Designing a minibinder against a bacterial Gfo/Idh/MocA-like oxidoreductase

The target is a bacterial Gfo/Idh/MocA-like oxidoreductase C-terminal domain-containing protein, and the sequence used may be just one domain of it.

Target sequence: MTWLPTISNTGEILKKIPVGSTVLIQKPMGEDFKDAKGIRSICRRRKLKAAVNFQLRFSPMMMIVQDCIEQNVIGDISDFEVHLNLLTPWELFPFLKKMSRVEIAVHSIHYLDLIRSFLGNPSGVWAQTLGHPSSKEFGQTRTTAILNYGPDIRCSLSINHNYRKGPNFQSAQIRIDGIEGAALIKLGLLLDYPKGEPDEVWIYPKGGSDWNKIDFEGGWFPDAFIGTMSNLQRFSSGEDKILYTSVEDAFHTMSLVESCYISSKKGDTALPK

Its binding site has three parts: a helix and loop running from N9 to P18, a strand from T22 to I25 that leads into Q26, and a second helix bearing F225, I226 and M229.

Starting binder, 68 residues: MKIIIDIRYKKELSEEIKKFLEEIKKYLKENKIPYKIYILKKEKLDLEEILEIAENENAIYILIHEKR

In silico complex, binder last:
């Protein structure tokens, strides 16, 4: 007699969906990478037009910067940095106290997906994810990672959810340097959920002499959510030819998350003696 | 954790979807999994629906697109 691993509730539901159906799966794509593999397999067998709701890449400011890069406004990307220093009210999500995987699996996964939408898949990672001395009831709430994109691209995340020094100097920023220019994205803090601070985009264009703030309408919330739903609906009808947040694409985000946890567990390189 | 199944249709629900609904309700009840099922004759989400999806980390949204 052989014990077989159980598949997740998501996988069991997907098995019952009519063949060829259009499906949006809320993020993440299953509970872990093993579950993500199962989900991908089921979606293939049932020929589902399936997407995962990794919506951040559809934010107006992200689409503006993507367009700038495609038009060669900043040249080839040389640096990509995600830096968050803020207070996240984890206590509003008590189910997280029972999870061994928190920050990367629940929050940084969005930025890992965003980075992939700009740079593609990294070849590897170095990561460390830590709890906080003042919040021991939660697993990890702070993450540092380096994503390997070869010798010409430096990519990093610096994530701190435990900034308890009031609202001053809380920030969420993405810096993208090109060889000929740069972009800065300031993500509006949701200090007044669901109403938040405005998002900002700044461009230093090729051939320019200063930074320019780009005016735009909307923000990541709720516009990014509309983007994923609209792309899926248009793909299902044949109006869009590409499903940008497909299960096939999201699989690689889940693989990257798994690699970050593996790296954090393996630890550092000792100092030579 | 809550499972959300949201079915959108234009004219009539297909027999395949009706069968799916019977099977999934049985599965969810037998396994004591909290769930909501929406069956709506409209294609687009309003803001309240988008907020519920954003706040539920383990929802499955199923879009059924009937031809004509």
């Amino acid at each position: 007699m052989t014990w077989l691993p159980t598949i997740s509730n998501t996988g069991e539901i997907l098995k019952k969906i009519p063949v060829g159906s259009t499906v949006l799966i809320q993020k993440p794509m299953g509970e872990d990478f093993k579950d993500a593999k199962g989900i991908r397999s089921i979606c293939r067998r049932r020929k589902l037009k399936a997407a995962v709701n990794f919506q951040l890449r559809f934010s107006p400011m992200m689409m503006i910067v993507q367009d700038c890069i495609e038009q060669n406004v900043i040249g080839d990307i040389s640096d990509f940095e995600v830096h968050l220093n803020l207070l996240t009210p984890w206590e509003l999500f008590p189910f997280l106290k029972k999870m061994s995987r928190v920050e990367i699996a629940v929050h940084s996964i969005h930025y890992l997906d965003l980075i992939r939408s700009f740079l593609g898949n990294p070849s590897g990672v170095w990561a460390q994810t830590l709890g906080h001395p003042s919040s021991k009831e939660f697993g990890q709430t702070r993450t540092t990672a380096i994503l390997n994109y070869g010798p010409d691209i430096r990519c990093s995340l610096s994530i701190n959810h435990n900034y308890r020094k009031g609202p001053n100097f809380q920030s969420a920023q993405i810096r993208i340097d090109g060889i000929e220019g740069a972009a800065l994205i300031k993500l509006g803090l949701l200090l007044d959920y669901p109403k938040g601070e405005p998002d900002e985009v700044w461009i230093y264009p090729k051939g320019g002499s200063d930074w320019n703030k780009i005016d735009f309408e909307g923000g990541w919330f709720p516009d990014a959510f509309i983007g994923t739903m609209s792309n899926l609906q248009r793909f299902s009808s044949g109006e869009d030819k590409i499903l940008y947040t497909s299960v096939e694409d999201a699989f690689h985000t889940m693989s990257l998350v798994e690699s970050c946890y593996i790296s954090s567990k393996k630890g550092d390189t000792a100092l030579p003696k | 954790m809550k499972i959300i199944i949201d079915i959108r249709y234009k004219k009539e629900l297909s027999e395949e979807i009706k069968k799916f609904l019977e099977e999934i309700k049985k599965y969810l009840k037998e396994n004591k999994i909290p769930y909501k099922i929406y069956i709506l004759k409209k294609e687009k989400l309003d803001l309240e629906e988008i907020l519920e999806i954003a706040e539920n980390e383990n929802a499955i949204y199923i879009l059924i697109h009937e031809k004509r």

The binder's first helix lies against target I13, K16 and P18, while its second meets the region around target F225. The structures and binding effects described here all come from computation, and none has been measured. Each round applies its swaps to the current lead, the best binder so far.

1. We try I17V with Y61F; binding to the target holds steady, per the model. In the binder's first helix, V17 loses the contact I17 had with target P18. In its third strand, Y61 only grazes target L24, whereas F61 rests against it and makes a backbone hydrogen bond with it. The binder shifts, and gains and losses may cancel. Neither swap is kept.

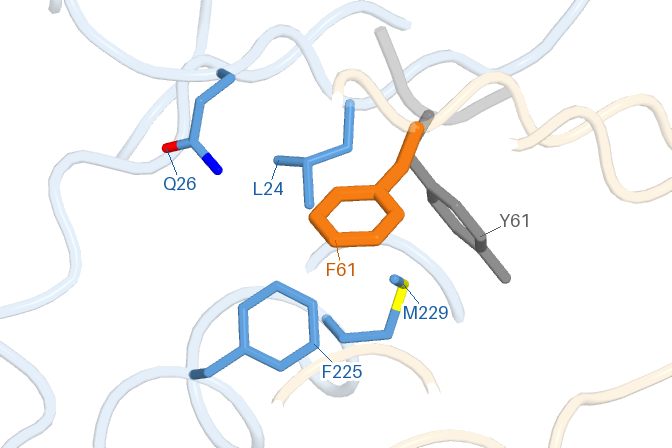
Y61F is shown with the old side chain in gray, the new one in orange, and target L24, Q26, F225 and M229 in blue. Dashes in these pictures mark polar contacts in a single prediction; the text counts only contacts that most of the models share.

2. The Y61L variant's predicted affinity for the target is maintained. Leucine reaches target I13 and I25, suitably nonpolar partners, in place of tyrosine's faint contact with target L24. However, the binder moves and its I60 leaves target T10. The starting design remains the current lead.

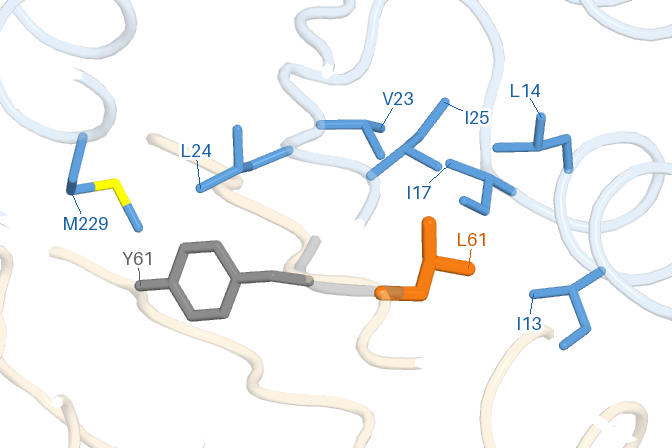
Y61L is shown among target I13, I17, L24 and I25.

3. For the D6V and N56A variant, the computed strength of binding persists. Binder position 6, in the first strand, has no lasting target contact before or after. N56, in the second helix, brushes target Q26, and alanine gives that up. Although the binder repositions, neither side chain appears essential. Both swaps are set aside.

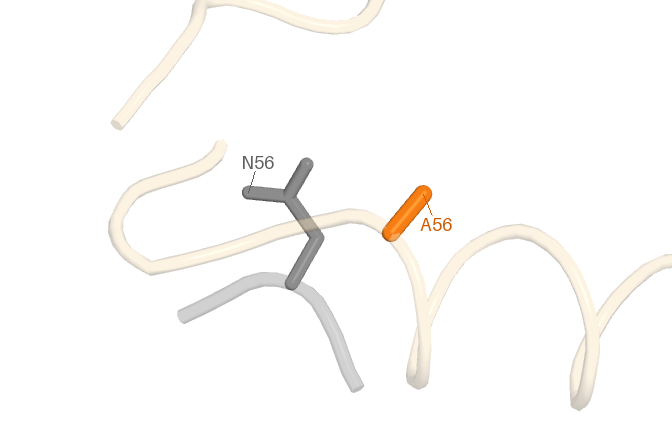
N56A is shown with the old binder overlaid on the new pose and no target residue near enough to draw.

4. The mutant carrying E16Y and E43Q is classified by prediction as affinity-neutral. In the first helix, tyrosine leans on target P18 as glutamate did. Loop position 43 loses its backbone hydrogen bond to target Q233 as the binder shifts. The ring beside proline brings no net benefit in this pairing, and the current lead stays.

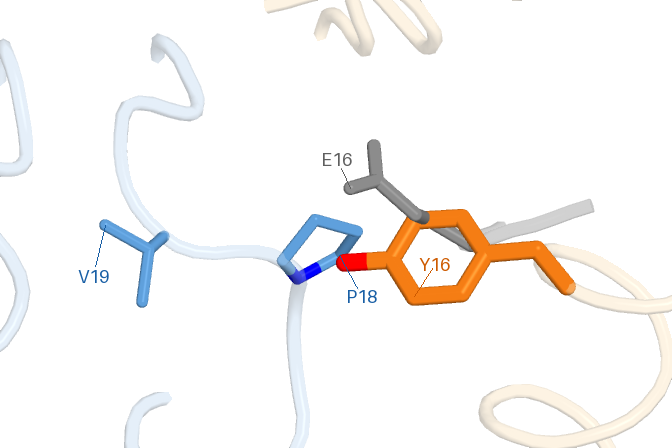
E16Y is shown beside target P18 and V19.

5. We try E16L with E55R; modelled binding drops sharply. Previously, binder E16 touched target P18, and E55, in the second helix, touched target Y193. The variant cannot be placed reliably on the target, so contacts cannot explain the loss or assign it to either swap. Both are discarded.

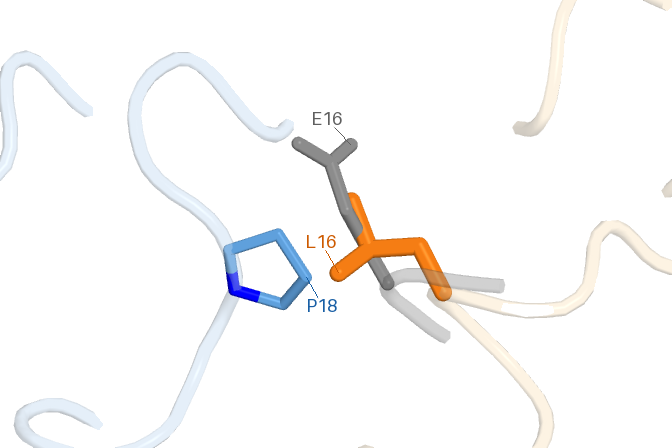
E16L is shown near target P18, with the variant overlaid on the earlier design's pose.

6. The Y61H variant's expected affinity is about unchanged. Where tyrosine skimmed target L24, histidine lies against target Q26 and forms a backbone hydrogen bond with it. Aromatic, aliphatic and polar replacements have now fared alike, suggesting that position 61 is tolerant. The starting design still leads.

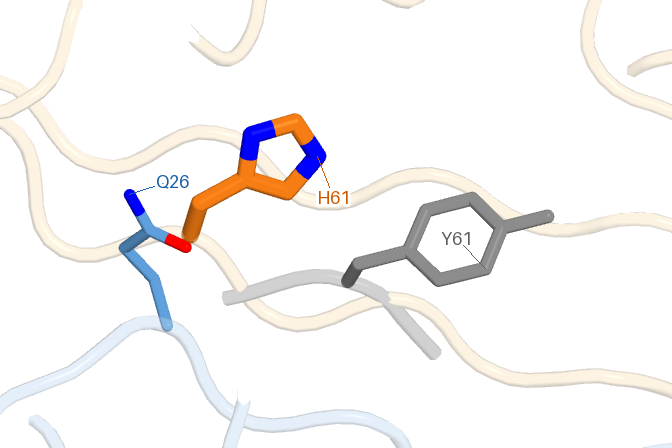
Y61H is shown beside target Q26, with the old binder overlaid on the new pose.

7. For the I17V and E57F variant, the predicted strength of binding grows greatly. Binder E57, in the loop after the second helix, hardly reached target Q26, K27 and P28. F57 nestles against target L24, Q26, N53 and F225, while V17 releases target P18 and the binder shifts. Burying a ring beside leucine and phenylalanine plausibly suits this patch better than offering it a charge. E57F is thus the likelier cause, though it is not tested alone. This variant becomes the current lead, with both swaps carried forward.

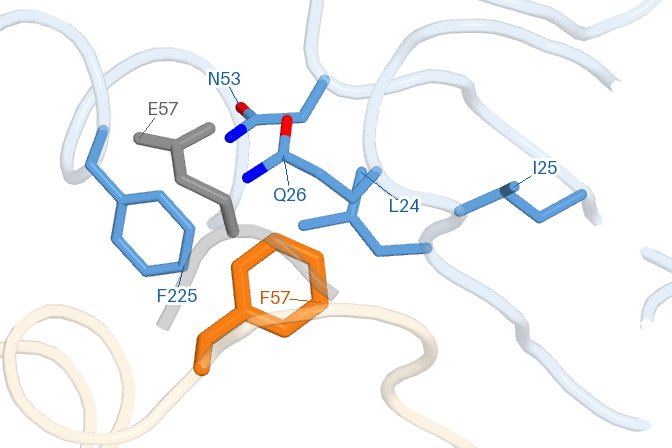
E57F is shown among target L24, I25, Q26, N53 and F225, with the old binder overlaid on the new pose.

8. The mutant with A54F and L63V is predicted to be strongly affinity-reducing. In the second helix, A54 fitted against target F221 and F225; F54 meets target F225 and M229 instead. In the third strand, V63 retains the backbone pairing with target T22 and also touches target Q233. The binder moves, taking its Y27 and L28 off target I13 and breaking the salt bridge from its K44 to target E239. The bulky ring may push the binder out of place, but the two swaps are not separated. Neither is kept.

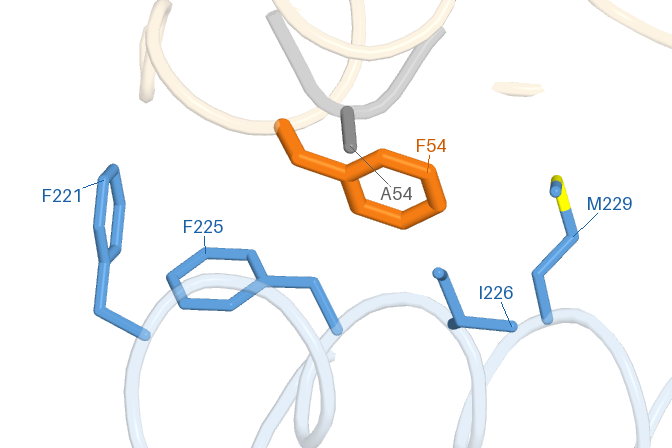
A54F is shown with target F221, F225, I226 and M229.

9. We try L47A; binding drops, per the model. Leucine in the second helix touched target I226, which alanine no longer reaches. Binder I50 also leaves target F225, and binder A54 leaves target F221. The longer nonpolar side chain probably helps seat the whole helix, and the current lead retains it.

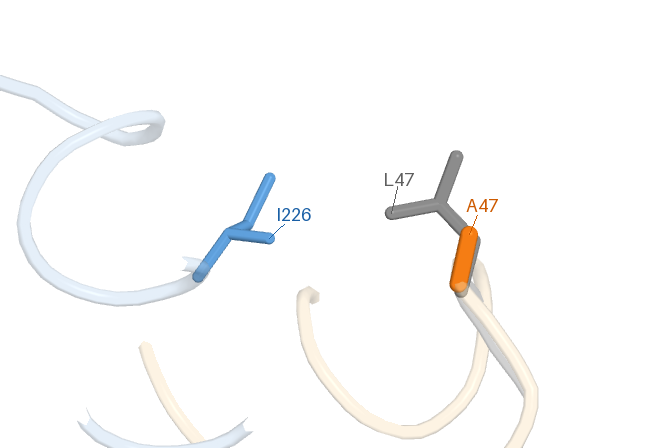
L47A is shown near target I226.

10. The F20W and Y27E variant's computed affinity decreases. Both swaps lie in the first helix. F20 covered target K16, I17 and P18; W20 keeps P18 and hydrogen-bonds to the K16 backbone. Y27 hydrogen-bonded to target N9 and lay along target N9, E12, I13 and K16, whereas E27 meets only K16, forming a salt bridge. The new polar bonds apparently do not repay the lost packing, though each swap's share is unknown. The current lead stays.

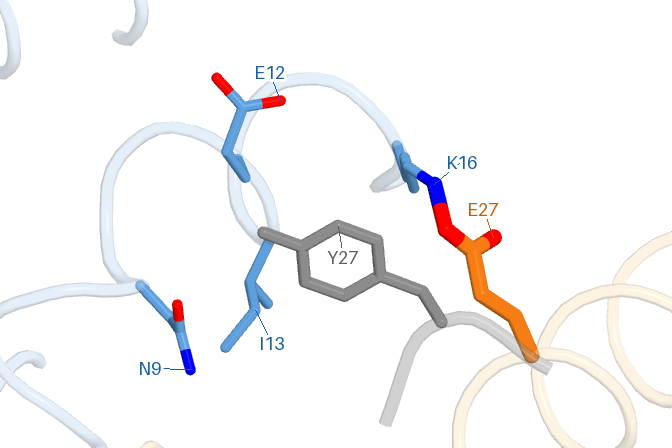
Y27E is shown with target N9, E12, I13 and K16.

11. For the F57D and I64V variant, the expected strength of binding shrinks greatly. Aspartate gives up the loop's packing against target L24, N53 and F225 and just brushes Q26. In the third strand, the shorter V64 loosens the contact with target P18. The result fits the inference that position 57 benefits from a nonpolar ring, although I64V may contribute. Both swaps are dropped.

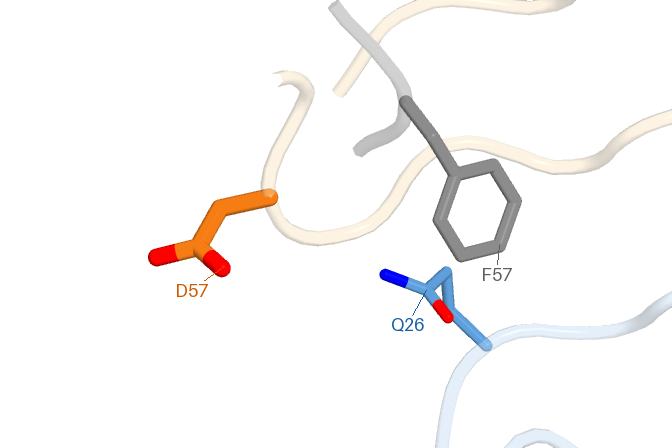
F57D is shown near target Q26, with the old binder overlaid on the new pose.

12. The L45T mutant is classified as affinity-reducing in the prediction. Both residues at this loop position touch target Q233 and hydrogen-bond to it, leucine doing so through its backbone. Elsewhere, binder K44 loses its salt bridge to target E239, and binder A59 leaves target T6. The cost may therefore be indirect, with threonine altering how the loop sits. L45 is retained.

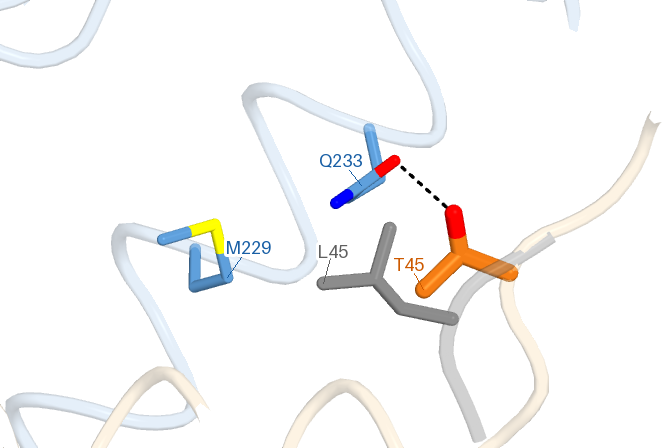
L45T is shown with target M229 and Q233.

13. We try I60A with H65N; predicted binding drops steeply. Both sit in the third strand. I60 pressed against target T10 and I13, while alanine merely grazes target Q26. Position 65 makes only glancing contact, with target S236 before and T22 after. Lost nonpolar packing at position 60 is the likelier explanation, but it is not isolated. The current lead is unchanged.

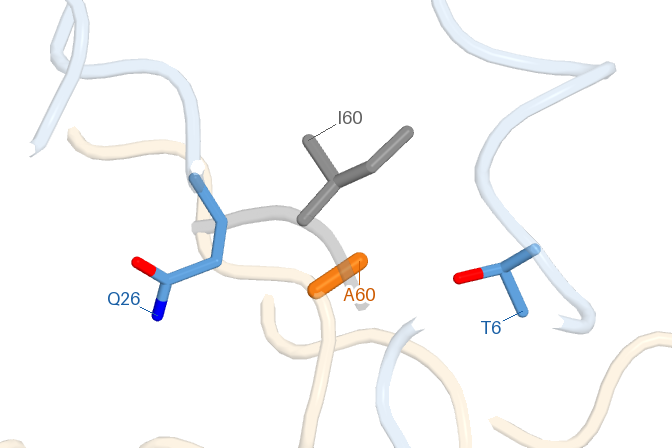
I60A is shown with target T6 and Q26, with the old binder overlaid on the new pose.

14. The A59G variant's modelled affinity increases. This loop residue keeps its backbone hydrogen bond with target Q26 but loses contact with target T6, and binder Y27 loses its packing against target N9. These contacts do not explain the gain. Glycine may let the loop adopt a less strained shape. The variant becomes the current lead.

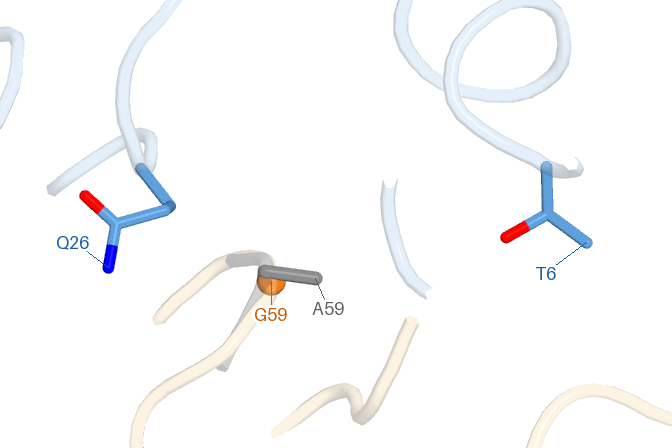
A59G is shown with target T6 and Q26.

The best design overall carries I17V, E57F and A59G. It is predicted to bind far better than the starting design, and its interface is modelled with confidence.

Final binder: MKIIIDIRYKKELSEEVKKFLEEIKKYLKENKIPYKIYILKKEKLDLEEILEIAENFNGIYILIHEKR

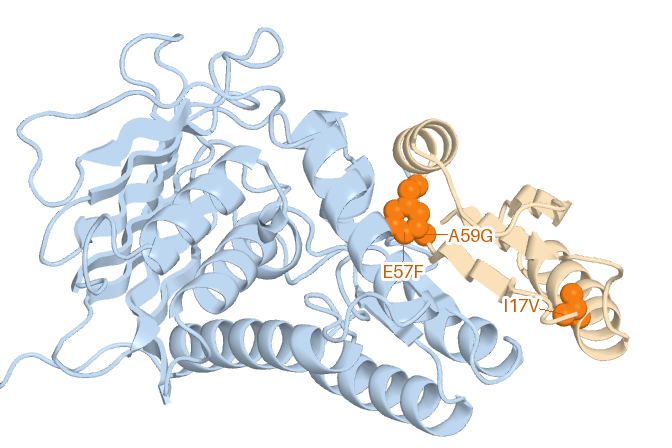
The final complex is shown with the target in pale blue, the binder in pale orange, and side chains that differ from the start as orange spheres.

The predictions favor a binder that pairs its backbone with target T22, L24 and Q26, through positions 63, 61 and 59, and packs nonpolar side chains around that pairing. In the loop, they favor glycine at 59 and, by inference from paired swaps, phenylalanine at 57 against target L24 and F225. Single swaps support leucine at 47, facing target I226, and at 45, beside target Q233. Paired swaps suggest keeping isoleucine at 60 against target T10 and I13, a small residue at 54, and binder F20 and Y27 along the target stretch from N9 to P18. Binder position 61 appears permissive, at least in the starting design.

The predictions discourage shortening the nonpolar side chains at 45, 47 and probably 60. With less certainty about the individual swaps, they also discourage bulk at 54, acidic residues at 27 or 57, and the combination of E16L with E55R.